Client: My target is an archaeal ArsR family transcriptional regulator: MPDEFDFKNYKSLEEFSESLEGSKYFHGLYLRAVNHPIRREILHIVNEREKILKDEIYQVLNDKNVVSDLSVLDYNLDFLEKSLCIEKIDNTSKIYYKITQLGKVVEYLK

My starting nanobody is: QVQLVETGGGLVQPGGSLRLSCTASGFTFPPPIMTWYRQAPGKQRELVAVIFSDGIDTNYTDSVRGRFTISRDNTKNMVYLQMNSLKPEDTAVYYCNVLLRESWGQGTQVTVSS

How does it sit?

Consultant: All structures and outcomes here are computed, not measured. With each chain numbered sequentially, the nanobody lies across a mostly helical surface. CDR1 meets target E18, L20, S23 and F26, while CDR2 covers H27 and Y30. CDR3 sets its L100 against target L13, S17, F26 and L84, and the framework reaches target Q101, L102 and V105.

Client: Before I order F to Y at position 52 with N to R at 59, tell me: do they hurt binding?

Consultant: Yes, predicted binding suffers badly. Binder F52 rests against target H27 and Y30, and binder N59 hydrogen-bonds to Y30 and the V105 backbone. The variant has no reliable pose, so the cause is unclear.

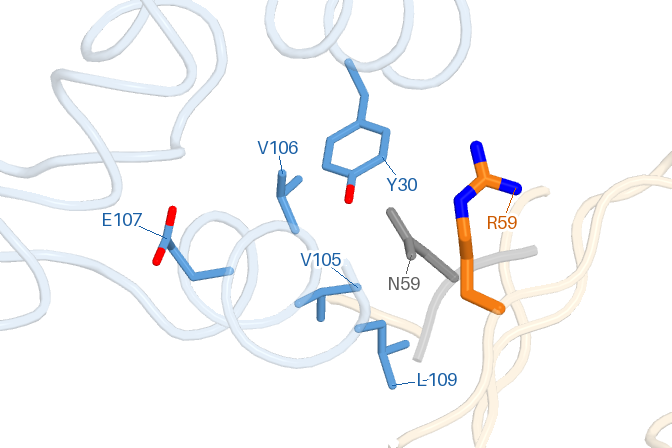
N to R at 59 near target Y30 and V105, with the old side chain gray, the new orange and target residues blue. The close-ups each come from a single predicted structure, whose polar contacts are dashed; the text goes by what most predictions agree on, which may be fewer bonds.

Client: Summarise the consequence of P to H at position 31 with I to N at 33.

Consultant: Enhanced predicted binding, making this the best design so far. Binder position 31 makes no lasting contact either way. Position 33 gives up target F26 and bonds to the backbone of S23, which may suit a small amide. The pose also shifts, bringing the framework against target L109, so neither mutation earns sole credit.

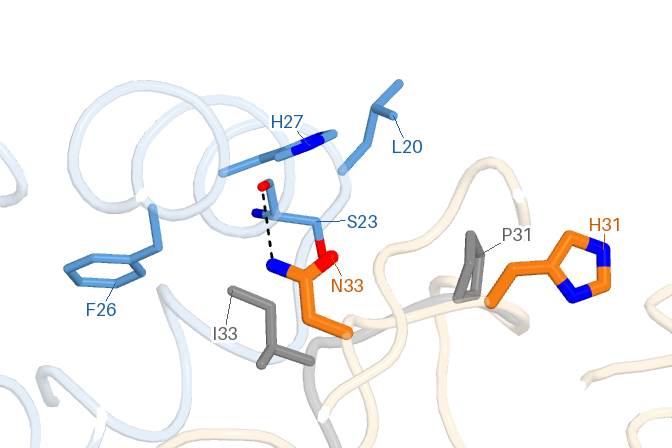
I to N at 33 and P to H at 31, near target L20, S23 and F26.

Client: Building on that, assess whether D to N at position 57 with L to Y at 100 damages binding.

Consultant: It does; modelled binding falls sharply. Binder position 57 loses its hydrogen bond to target H27. Tyrosine gains a backbone bond to target S17 but loses leucine's contacts with F26 and L102, perhaps fitting this hydrophobic patch poorly.

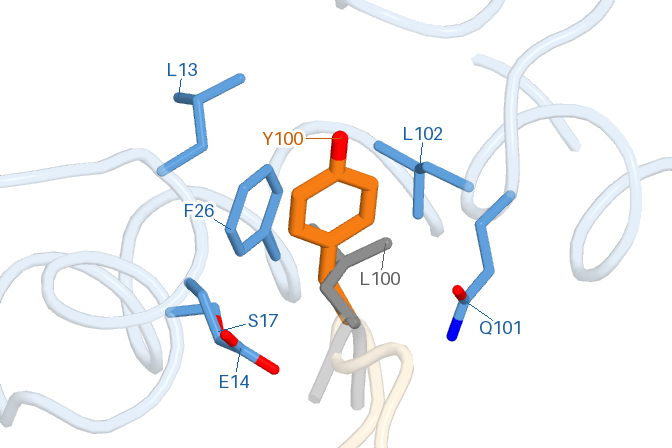
L to Y at 100 among target L13, S17, F26 and Q101.

Client: Would ordering V to A at position 98, L to T at 99 and R to N at 101 cost me binding?

Consultant: Yes, a large loss is predicted, with no dependable pose. The original residues supply packing against target E18, a backbone bond to S17 and a salt bridge to E18, respectively. Shrinking all three may undermine CDR3.

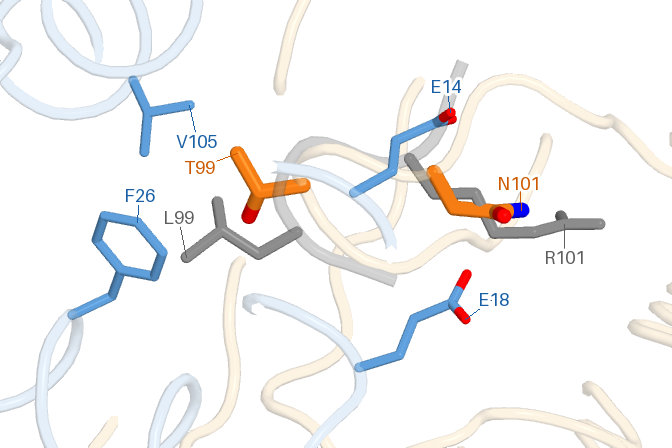
L to T at 99 and R to N at 101, overlaid on the earlier pose near target E14, E18 and V105.

Client: Sum up F to Y at position 29 with R to F at 101.

Consultant: Greatly reduced binding is expected. Binder F29 ordinarily touches target S19 and L20, and phenylalanine at 101 cannot replace the salt bridge to target E18. That loss may matter, though the variant's placement is uncertain.

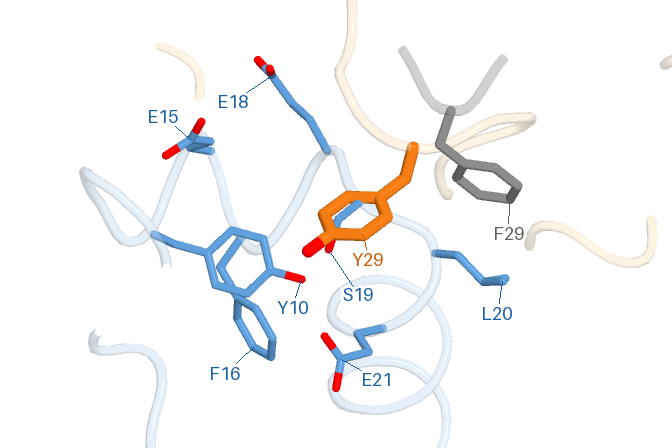
F to Y at 29, overlaid on the earlier pose near target S19 and L20.

Client: Assess whether N to H at position 33 with S to Y at 103 damages binding.

Consultant: It does, severely, in the prediction. Histidine adds a hydrogen bond to target S23, and tyrosine one to E18. However, binder V98 leaves target E18, and binder L99 loses its backbone bond to S17. The larger residues may gain their bonds at CDR3's expense.

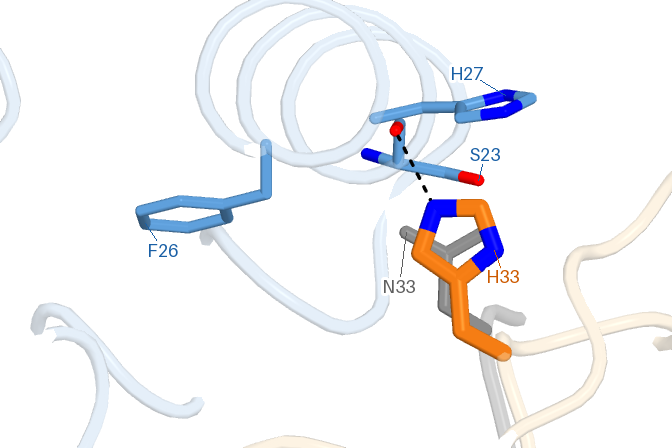
N to H at 33 beside target S23, F26 and H27.

Client: Before I order F to R at position 52 with E to N at 102, do they hurt?

Consultant: Yes, computed binding drops steeply, and no clear pose emerges. Binder E102 bonds to target E14 through its backbone, which asparagine could also do in principle. I therefore suspect the loss of the ring against target H27 and Y30.

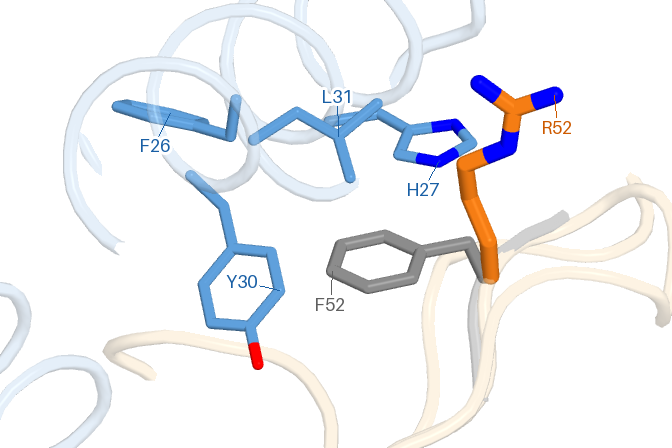
F to R at 52, overlaid on the earlier pose near target H27 and Y30.

Client: Summarise D to I at position 57 with R to M at 101.

Consultant: Much weaker predicted binding. The new contacts are uncertain, but these nonpolar side chains can supply neither aspartate's hydrogen bond to target H27 nor arginine's salt bridge to E18.

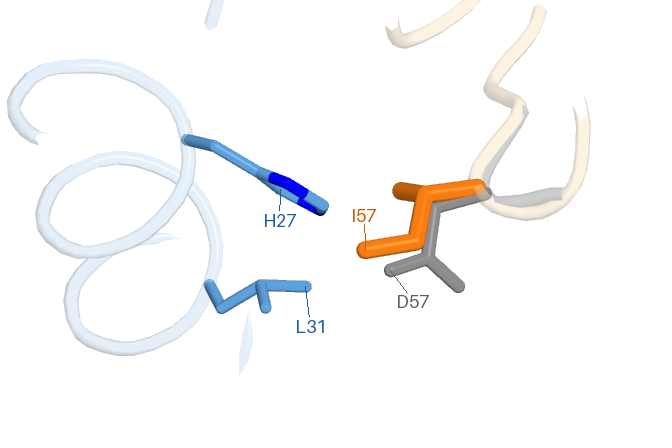
D to I at 57, overlaid on the earlier pose near target H27 and L31.

Client: Assess whether F to W at position 52, L to I at 100 and E to K at 102 damage binding.

Consultant: They don't; predicted binding improves, and all three join the best design so far. Tryptophan keeps target H27 and Y30, while isoleucine meets L13, S17, F26 and L84. Lysine adds packing against target E14, plausibly suiting that acidic neighbour. The pose shifts too, trading target L109 contacts for backbone bonds to Q101, so the credit cannot be divided.

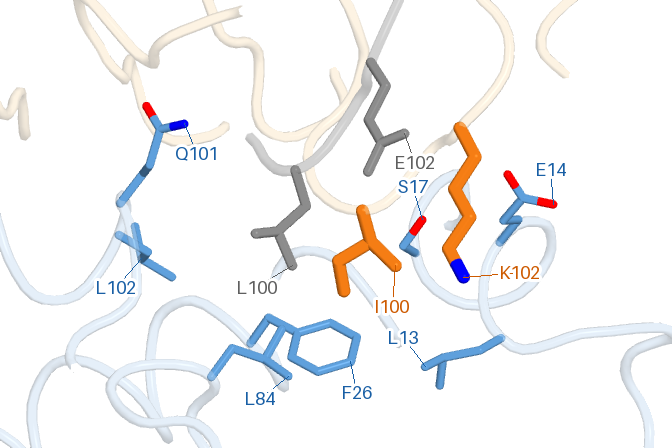
L to I at 100 and E to K at 102, near target E14, F26 and L84.

Client: If I order F to W at position 29, W to H at 52 and R to H at 101, does binding suffer?

Consultant: Yes, heavily, by prediction, and no pose is trustworthy. Binder F29 lies along target E18 to L20, where tryptophan might crowd. The histidines offer less surface to target Y30 and little charge to E18.

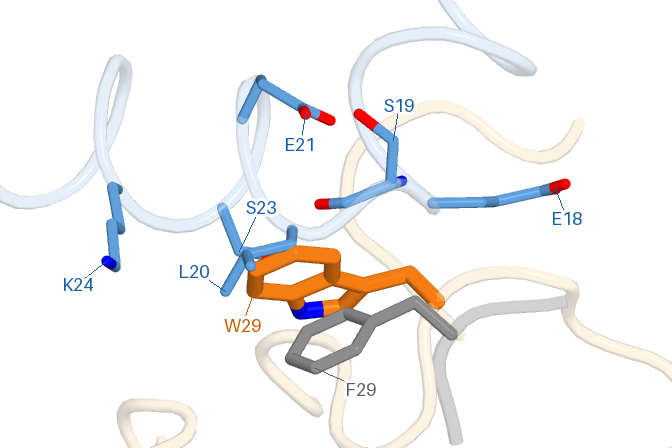
F to W at 29, overlaid on the earlier pose near target E18, S19 and L20.

Client: What is the consequence of P to I at position 32 with D to W at 54?

Consultant: Reduced predicted binding. Isoleucine only grazes target E18, where proline packs, and tryptophan finds no steady partner where aspartate brushes H27. Binder H31 gains contacts as F27 and F29 lose some, apparently without compensating.

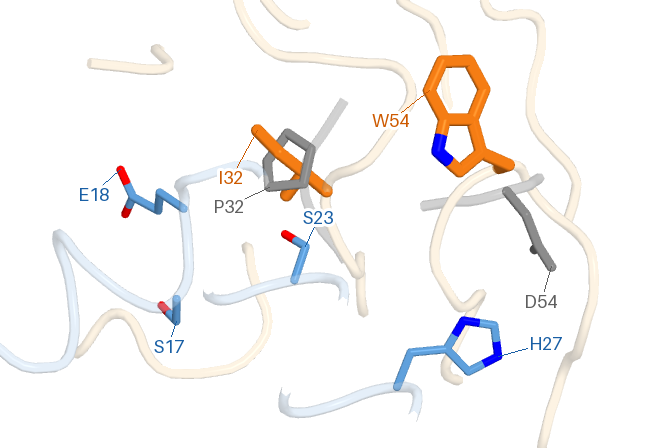
P to I at 32 and D to W at 54, near target E18, S23 and H27.

Client: Assess whether L to I at position 99 with I to L at 100 damages binding.

Consultant: It doesn't; modelled binding is about the same, and neither is carried forward. Binder position 99 loses its backbone bond to target S17, while 100 keeps the same partners, suggesting that either isomer fits there.

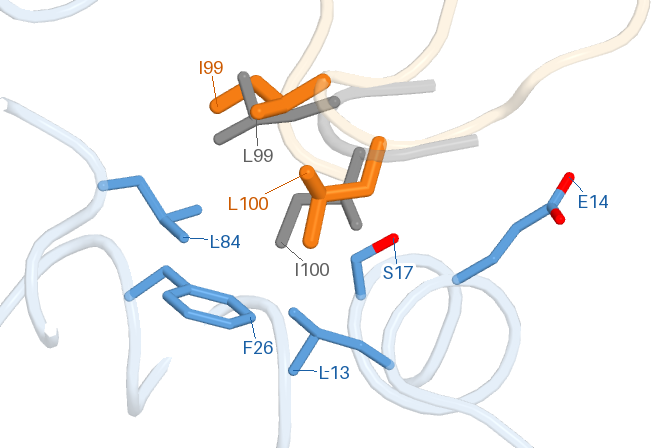
I to L at 100 and L to I at 99, near target L13, S17, F26 and L84.

Client: Before I order P to L at position 32, D to E at 54 and V to H at 98, do they hurt?

Consultant: No, they are predicted to help, giving a new best design so far. Leucine retains target E18, and position 54 stays peripheral. Histidine exchanges valine's contact with target E18 for packing and a hydrogen bond at the S17 backbone. That may anchor CDR3, though neighbouring contacts also change and no mutation is tested alone.

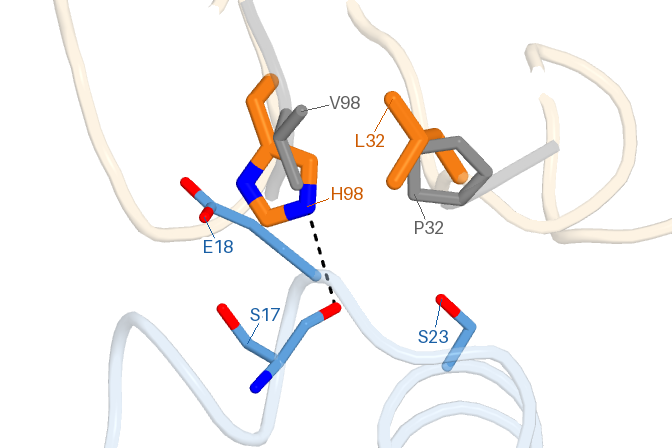
P to L at 32 and V to H at 98, near target S17, E18 and S23.

Client: Summarise S to N at position 53 with R to K at 101.

Consultant: Reduced binding is expected. Asparagine bonds to the backbone of target S23, which serine only skims, but lysine keeps just target E14 and loses the E18 salt bridge. Arginine's broader tip may span both glutamates better.

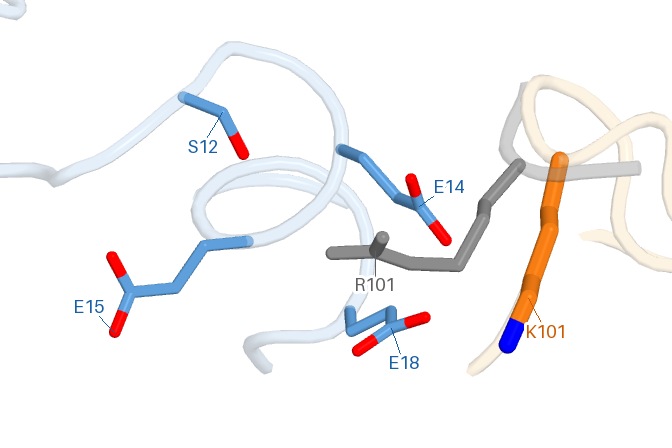
R to K at 101 near target E14 and E18.

Client: Assess whether L to Y at position 32, N to V at 59 and R to K at 101 damage binding.

Consultant: They do; predicted binding is far weaker. Tyrosine still touches target E18, and here lysine keeps the salt bridge but loses E14. Valine forfeits the hydrogen bonds to target Y30 and V105, and binder H98 leaves target S17, so the salt bridge alone seems insufficient.

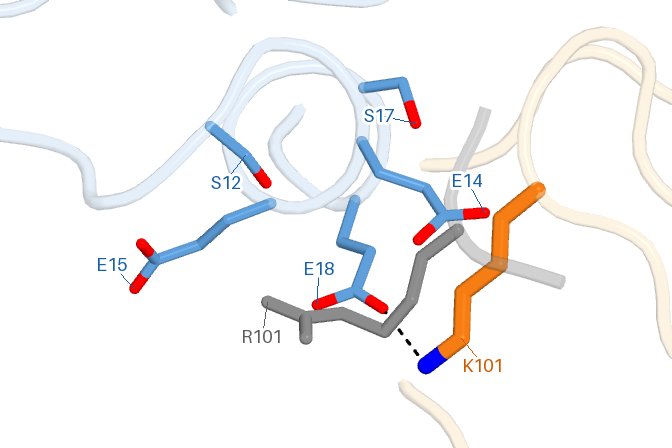
R to K at 101 near target E14, S17 and E18.

Client: Would ordering H to Y at position 31, N to M at 59 and R to Q at 101 hurt?

Consultant: Yes, computed binding suffers greatly. Tyrosine preserves histidine's contacts, but methionine touches target Y30 and V105 without hydrogen bonds, and glutamine holds neither E14 nor E18. A new salt bridge from binder K102 to target E14 apparently cannot compensate.

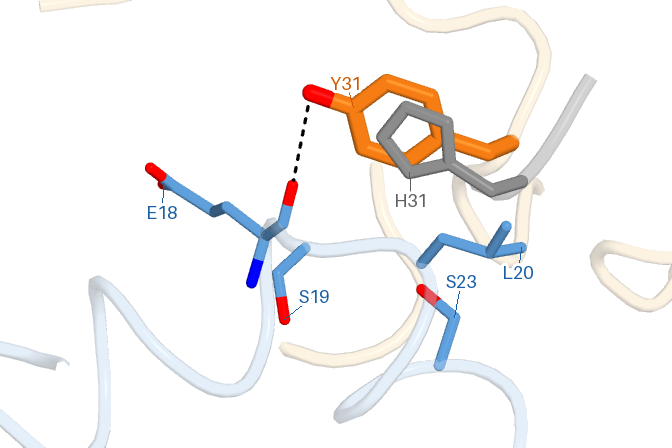
H to Y at 31 near target S19, L20 and S23.

Client: Which design comes out best, and what does this target want?

Consultant: The best carries H31, L32, N33, W52, E54, H98, I100 and K102: QVQLVETGGGLVQPGGSLRLSCTASGFTFPHLNMTWYRQAPGKQRELVAVIWSEGIDTNYTDSVRGRFTISRDNTKNMVYLQMNSLKPEDTAVYYCNHLIRKSWGQGTQVTVSS

Its predicted binding is far better than the starting design's, with moderate confidence in the interface.

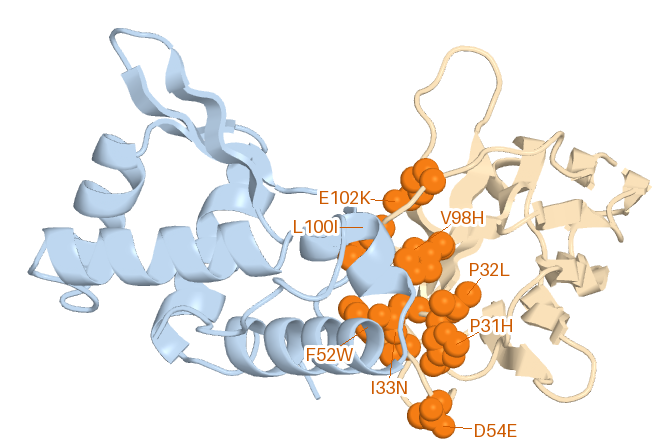
The whole final complex, with the target pale blue, the binder pale orange and mutated side chains as orange spheres.

Consultant: The predictions favor a large hydrophobic ring at binder position 52 against target H27 and Y30, and leucine or isoleucine at 100 against target F26. Around these they favor hydrogen bonds: binder N33 to target S23, D57 to H27, N59 to Y30 and V105, and H98 to S17. Binder R101 pairs with target E18, while framework R45 and L47 hold target Q101.

They discourage replacing binder R101, even with lysine, changing D57 or N59, and putting tyrosine at 100 or more polar residues at 52. Because the mutations always come in groups, each preference remains an inference.